The target is the CRISPR type III-B/RAMP module-associated protein Cmr5 from the Nitrospinae/Tectomicrobia group.

Target sequence: MKAEPVLAKLNELRKDAEGEGGVEEEALYHAFCFVSYEAGPFGEFVEKGKAPAGKKGVPPGARARAYLDALEGLREEVAGDEGGMEFIALDRAAGFIARTLGDFQAYLNEAGEGR

Starting antibody Fv, numbered sequentially along each chain: VH: EVKLEESGAELVRPGASVTLSCAASGYTSTSYFSHWVKQPPVGGLEWIGTLFPKKGTTAYNQNFKGRATLTADKSSSTAYMELRSLTSEDSAVYYCTRRELNKGDLESFIYEHYWGQGTSVTVSS VL: DIQMTQSPSSLSASLGGKVTITCQSSQDLFVYVGWYQHKPGKGPRLLIHYAQFLQPDIPSRFSGSGSGRDYSFSISNLEPEDTATYYCLQFKKIERTFGAGTKLELK

This is the structural model for those sequences.
Amino acid sequence: MKAEPVLAKLNELRKDAEGEGGVEEEALYHAFCFVSYEAGPFGEFVEKGKAPAGKKGVPPGARARAYLDALEGLREEVAGDEGGMEFIALDRAAGFIARTLGDFQAYLNEAGEGR
Amino acid sequence: EVKLEESGAELVRPGASVTLSCAASGYTSTSYFSHWVKQPPVGGLEWIGTLFPKKGTTAYNQNFKGRATLTADKSSSTAYMELRSLTSEDSAVYYCTRRELNKGDLESFIYEHYWGQGTSVTVSS
Amino acid sequence: DIQMTQSPSSLSASLGGKVTITCQSSQDLFVYVGWYQHKPGKGPRLLIHYAQFLQPDIPSRFSGSGSGRDYSFSISNLEPEDTATYYCLQFKKIERTFGAGTKLELK
Repeated sequence: MKAEPVLAKLNELRKDAEGEGGVEEEALYHAFCFVSYEAGPFGEFVEKGKAPAGKKGVPPGARARAYLDALEGLREEVAGDEGGMEFIALDRAAGFIARTLGDFQAYLNEAGEGR
Repeated sequence: EVKLEESGAELVRPGASVTLSCAASGYTSTSYFSHWVKQPPVGGLEWIGTLFPKKGTTAYNQNFKGRATLTADKSSSTAYMELRSLTSEDSAVYYCTRRELNKGDLESFIYEHYWGQGTSVTVSS
Repeated sequence: DIQMTQSPSSLSASLGGKVTITCQSSQDLFVYVGWYQHKPGKGPRLLIHYAQFLQPDIPSRFSGSGSGRDYSFSISNLEPEDTATYYCLQFKKIERTFGAGTKLELK
């Protein structure tokens, strides 16, 4: 599967959530930004099944765990259509972030509060 | 603190139906999943099905498809499982579990799974 | 349907020791695996989520690892309260599958 449609769908989900408020909007925003910053490794994960290796020694904190949990929740709500792009985008984003949760926390530390 | 209270023990005849309930208390969130798990007297855990309350969709284990129905009442924070056409193989303890997301307090970790105490169902003639 | 092959089916171990339990999947799960503890008379308890993430209030002597099809779960510094049955669970697919379970007893 090509990574470009997966990223495009994740961005669509992020845009659809704008203005809703809450942890799900924040999770989609930061997930999209993080996987975009990590486009090479994310692409290899999506296209080749290559498990990403976390590179930073930052322990995952409450923000990283909360956003991963929110992505899991969104993924589960659409799990009735596992072949649909909404499920695939959430599944690949959550899986990638779970494997790189320390790096995601490091990204969040630099992004600051508001974004 | 979230607590799940499951309905009391059931003694039923083969061919009957039973409806089990799982009520949540201590609550602040409406975004959650409801899952049901079977624990037979001999053997391991078996996932029965999941209710996704936001969209109202359901998913079932093939062994229970057509015999189990999951529903929920959001006003009472109660999930239900109806199990039909019971046989002695349905004698088991049935657990409900729920996943909750609390946004407000980052030190109270948000990602938790809560489990009920179990409901014993005995099917005998 | 995804098959989860859990081994061993039972273990006997000494206090302060270490045990390792494995699950093999018939399909690639990425990291969509959980590990549960189940004691008689209580509901199951999630210990490890996404193959490696320790849940809140779970002691750090519990750990998990793996990806793809092969997953491991370990308990170090075994304590008497660790006597339980342990299950892996796949949640990659909407229809979830538990492993058959591993009964752990301490001598």

All structures and changes in binding were computed, not measured.

The first variant changed heavy-chain N to R at position 102, L to I at 106 and Y to N at 111, and light-chain Y to I at 50. Predicted binding improved over the start, making this the running best. In CDR-H3, L106 had grazed target R63, whereas I106 packed against R63, A66 and Y67, a plausible source of the gain. Heavy-chain N111 largely left target D69, and position 102 made no steady contact either way. Light-chain I50 kept target L68 and E72 but lost A98.

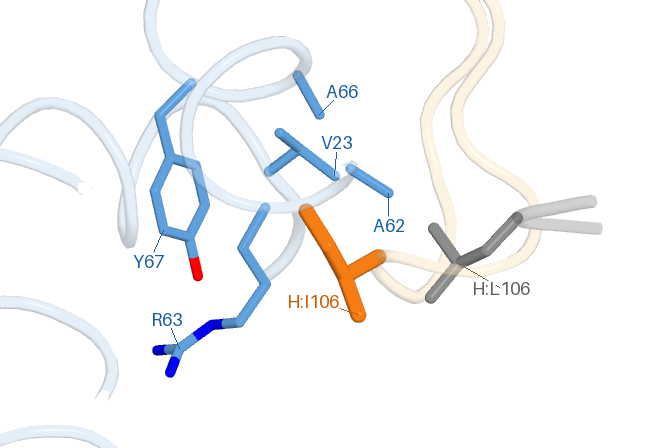
Heavy-chain L to I at 106 near target R63, A66 and Y67, with the old side chain gray, the new one orange and target residues blue. Throughout, dashed lines are the polar contacts of just the one model drawn; the description keeps to bonds found in a majority of the models.

Heavy-chain F to K at position 109 was combined with light-chain F to I at 53, L to N at 54 and K to E at 93. Predicted binding fell sharply, and no reliable complex emerged. Heavy-chain F109 had covered target V23, D69 and A70, and light-chain F53 had covered R65, L68 and L101, so losing these rings may have cost hydrophobic packing. Light-chain E93 also put an acid where lysine had touched target E82.

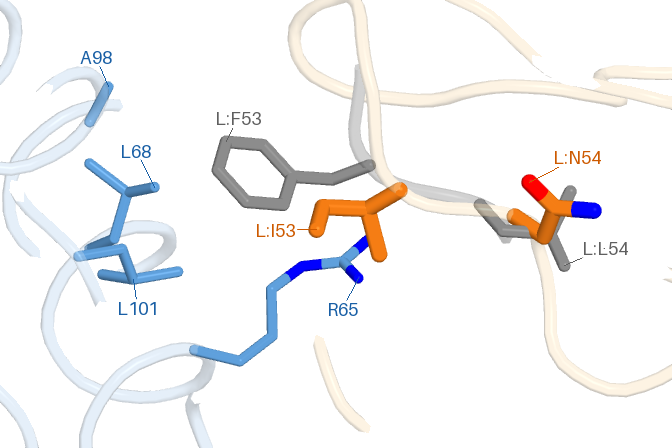
Light-chain F to I at 53 and L to N at 54, overlaid on the earlier pose near target R65, L68 and L101.

With light-chain L to A at position 54 and F to I at 91, predicted binding was greatly reduced, and the placement became uncertain. These residues had hydrogen-bonded through their backbones to target R65 and R75, respectively, which a new side chain need not prevent. Losing the F91 ring against target E72 may have mattered, but the contacts gave no full explanation.

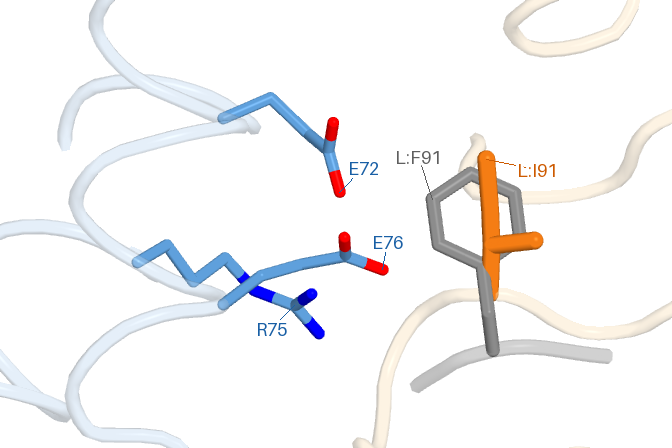
Light-chain F to I at 91, overlaid on the earlier pose near target E72, R75 and E76.

Heavy-chain T to N at position 57 and light-chain R to Y at 96 together improved predicted binding and became the running best. In CDR-H2, T57 had only brushed target E77. N57 hydrogen-bonded to the backbone of target G80, a natural partner for an amide, while heavy-chain F52 settled onto A79 and G80. Light-chain Y96 gave up a salt bridge to target E76 and scarcely reached A79, so that bridge appeared dispensable.

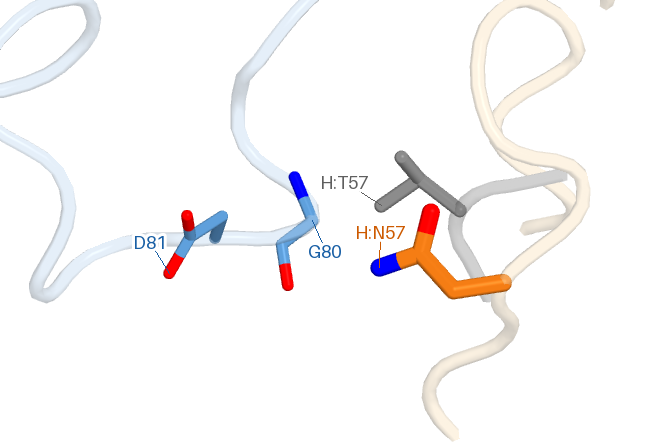
Heavy-chain T to N at 57 beside target G80 and D81.

A variant with heavy-chain K to Y at position 54 and N to S at 57 had much lower predicted binding. It could not be placed with confidence. Tyrosine removed the charge that had paired with target E77, and serine was perhaps too short to keep the bond to target G80.

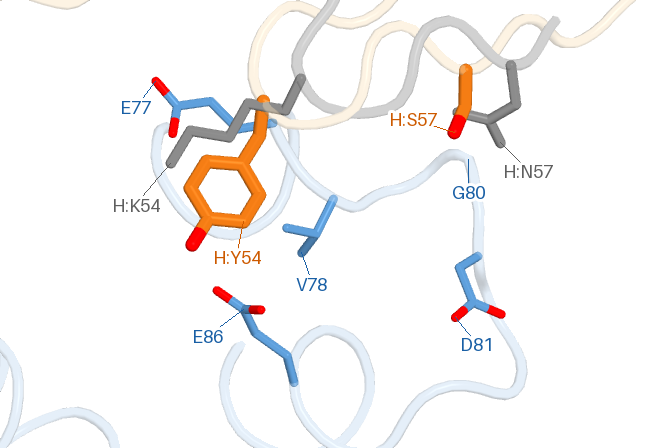
Heavy-chain K to Y at 54 and N to S at 57, overlaid on the earlier pose near target E77 and G80.

Changing heavy-chain F to S at position 52 and light-chain F to I at 30 strongly reduced predicted binding. The binder shifted. Heavy-chain S52 hydrogen-bonded to target E77 instead of covering A79 and G80, and heavy-chain N57 lost its bond to G80. In CDR-L1, F30 had spanned target F45, D91, R92 and G95, but I30 reached only G95 and R99.

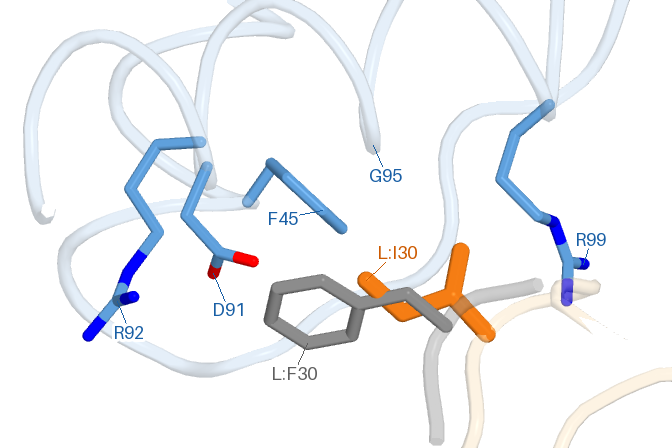
Light-chain F to I at 30 among target F45, R92, G95 and R99.

Heavy-chain D to A at position 105 and F to I at 109 came with light-chain F to I at 53 and I to R at 94. Predicted binding dropped steeply, leaving no dependable model of the complex. Heavy-chain D105 had made no steady contact, so the likelier causes were the lost rings or the loss of light-chain I94 packing against target E82. Arginine's opposite charge to E82 did not rescue the variant.

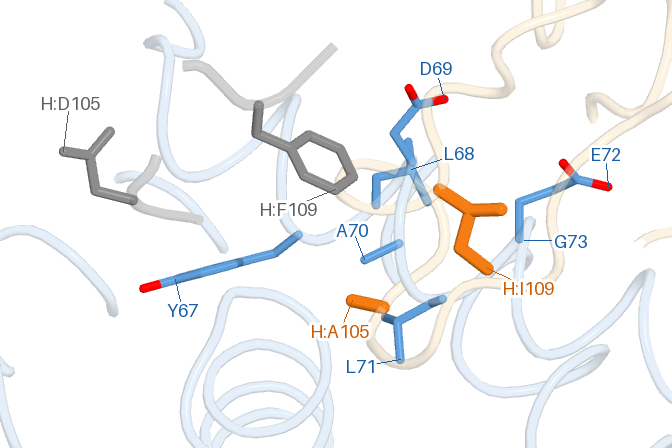
Heavy-chain F to I at 109 and D to A at 105, overlaid on the earlier pose near target D69, A70 and G73.

Another variant carried heavy-chain N to S at position 57, I to L at 106 and F to I at 109, plus light-chain I to F at 50. Predicted binding was reduced. On the heavy chain, S57 lost the bond to target G80, L106 left A62, R63 and Y67, and I109 kept V23 and A66 but lost A70. Light-chain F50 added target A98, apparently too little compensation. Leucine's poor reach at 106, as in the start, suggested that isoleucine's branching fitted better.

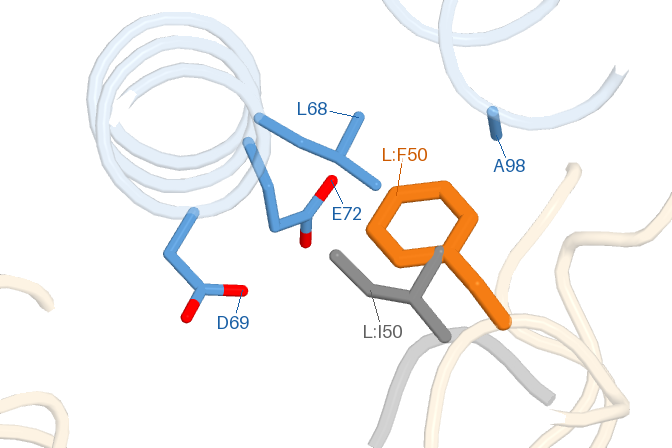
Light-chain I to F at 50 beside target L68, E72 and A98.

Heavy-chain F to T at position 52, K to R at 55 and F to V at 109, with light-chain F to M at 30, greatly reduced predicted binding. On the heavy chain, T52 turned to target E77, N57 let go of G80, R55 traded a salt bridge with D81 for one with E86, and V109 made no steady contact. Light-chain M30 retained target F45 and G95 but lost D91 and R92. New polar bonds seemingly could not replace the aromatic packing.

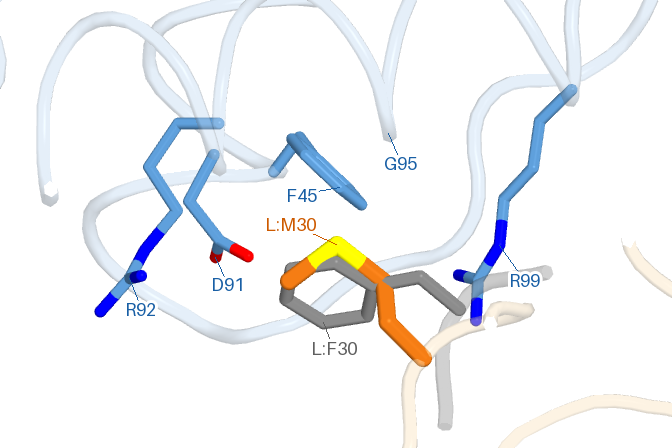
Light-chain F to M at 30 among target F45, R92, G95 and R99.

When heavy-chain F to T at position 52 was paired with light-chain F to W at 30, predicted binding was far lower. The binder moved, with heavy-chain T52 again bonding to target E77 and N57 losing G80. Light-chain W30 touched target D91, G95 and R99 but not F45 or R92. The same CDR-H2 rearrangement had now accompanied three different residues at light-chain 30, pointing to the loss of heavy-chain F52 as its likely cause.

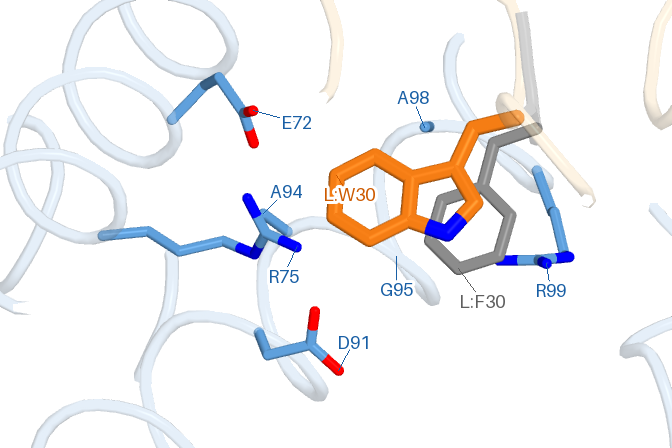
Light-chain F to W at 30 beside target D91, G95 and R99.

Heavy-chain F to L at position 52 and light-chain I to T at 94 also reduced predicted binding severely, and the binder's position was unresolved. Both original residues had rested on the target loop from A79 to E82. Leucine kept a hydrophobic side chain but lacked a flat ring to lie over glycine, and threonine offered less nonpolar surface.

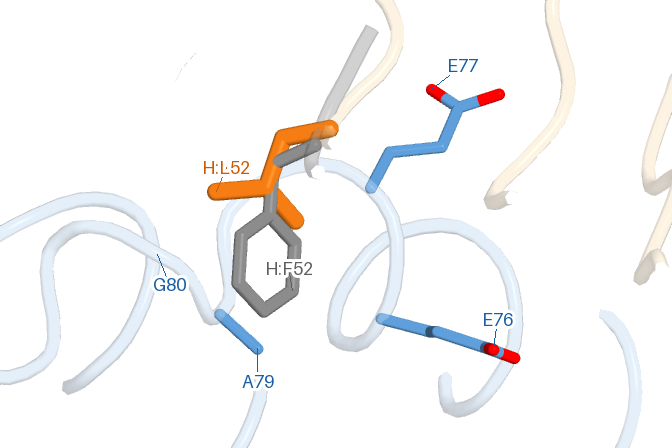
Heavy-chain F to L at 52, overlaid on the earlier pose near target A79 and G80.

The next mutations were heavy-chain F to L at position 52 and I to L at 110, and light-chain F to V at 30 and I to K at 94. Predicted binding was heavily reduced, with no trustworthy arrangement of the partners. Heavy-chain I110 had only skimmed target D69. The other mutations disturbed packing at the target's A79 to E82 loop and around F45, which more probably explained the decline.

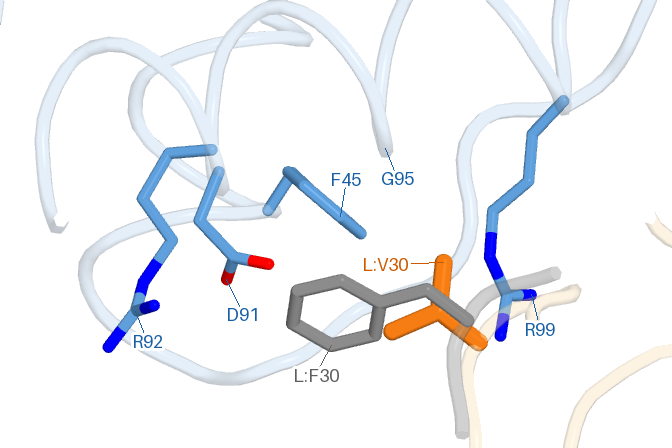
Light-chain F to V at 30 near target F45, D91, R92 and G95.

Heavy-chain I to S at position 110 with light-chain V to I at 31 left predicted binding essentially unchanged, and the running best stood. Heavy-chain S110 lost a marginal contact with target D69, while light-chain I31 kept target A98 but left R99. Both positions appeared to tolerate these changes.

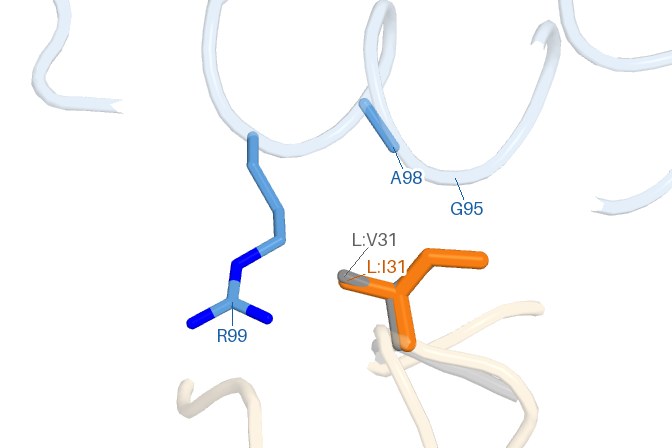
Light-chain V to I at 31 near target G95, A98 and R99.

Heavy-chain S to L at position 31 and L to A at 101 improved predicted binding, giving a new running best. The direct contacts did not explain it: L31, like serine, hardly touched target E77, and A101 lost leucine's packing on G73. Heavy-chain H35 gained a hydrogen bond to target E76, though heavy-chain K54 lost its salt bridge to E77. Less bulk in CDR-H3 may have let the interface settle differently.

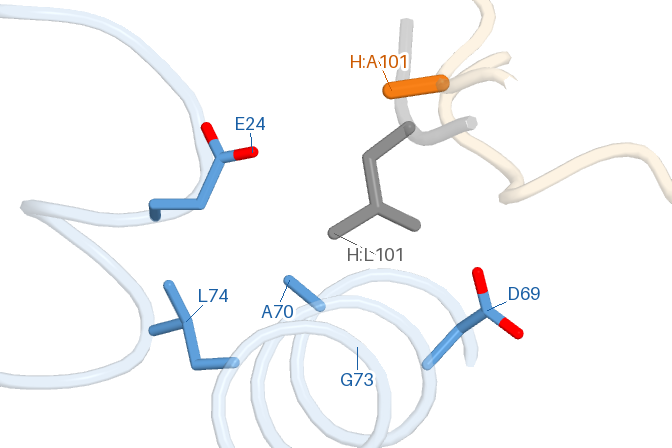
Heavy-chain L to A at 101 near target A70, G73 and L74.

With light-chain F to L at position 53 and Y to R at 96, predicted binding was reduced. Light-chain L53 kept target R65 and L68 but no longer reached L101. Light-chain R96 restored the salt bridge to target E76, yet salt bridges from heavy-chain K103 to target E24 and light-chain D28 to target R99 disappeared. Either mutation could have been responsible.

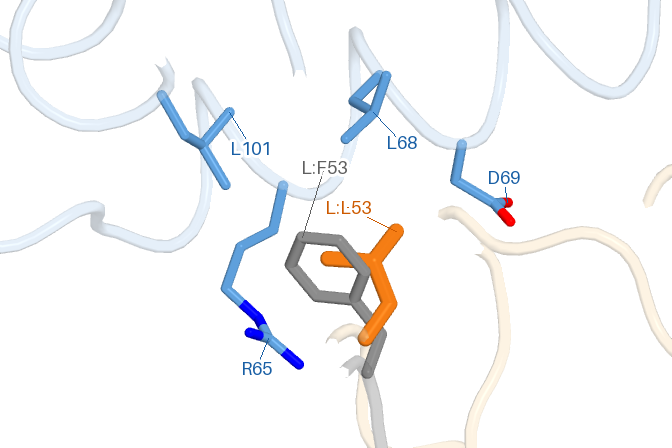
Light-chain F to L at 53 beside target R65, L68 and L101.

The best design overall carried heavy-chain L31, N57, A101, R102, I106 and N111 with light-chain I50 and Y96. Its predicted binding was greatly improved over the start, and its interface was modelled confidently.

Final sequence: VH: EVKLEESGAELVRPGASVTLSCAASGYTSTLYFSHWVKQPPVGGLEWIGTLFPKKGNTAYNQNFKGRATLTADKSSSTAYMELRSLTSEDSAVYYCTRREARKGDIESFINEHYWGQGTSVTVSS VL: DIQMTQSPSSLSASLGGKVTITCQSSQDLFVYVGWYQHKPGKGPRLLIHIAQFLQPDIPSRFSGSGSGRDYSFSISNLEPEDTATYYCLQFKKIEYTFGAGTKLELK

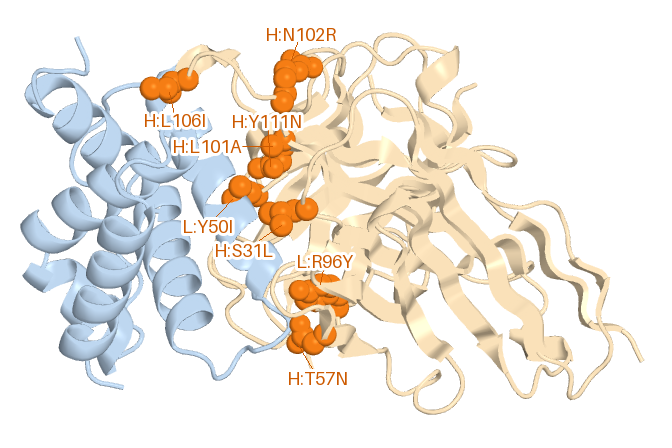
The final complex, with the target pale blue, the binder pale orange and side chains that differ from the start as orange spheres.

The predictions favored phenylalanine at four sites: heavy-chain 52 on target A79 and G80, heavy-chain 109 on V23 and A70, light-chain 30 on F45, R92 and G95, and light-chain 53 on L68 and L101. Every variant replacing one lost predicted binding, although none changed one alone, and light-chain 30 was only ever changed with heavy-chain 52. They also favored isoleucine at heavy-chain 106 against target R63 and Y67 and at light-chain 94 against E82, and an amide at heavy-chain 57 for the G80 backbone.

Around that packing, the final model matched the target's acids with basic residues: heavy-chain K54 with E86, K55 with D81, R99 with E76 and E77, and K103 with E24, and light-chain K92 with D91. Heavy-chain H35 and N111 hydrogen-bonded to target E76 and D69, and light-chain H49 to E72. Light-chain Y32 and F91 packed on target E72 and also engaged R75. The predictions argued against trading rings for smaller or polar side chains, shortening heavy-chain 57 to serine, or counting on an added salt bridge to repay lost packing.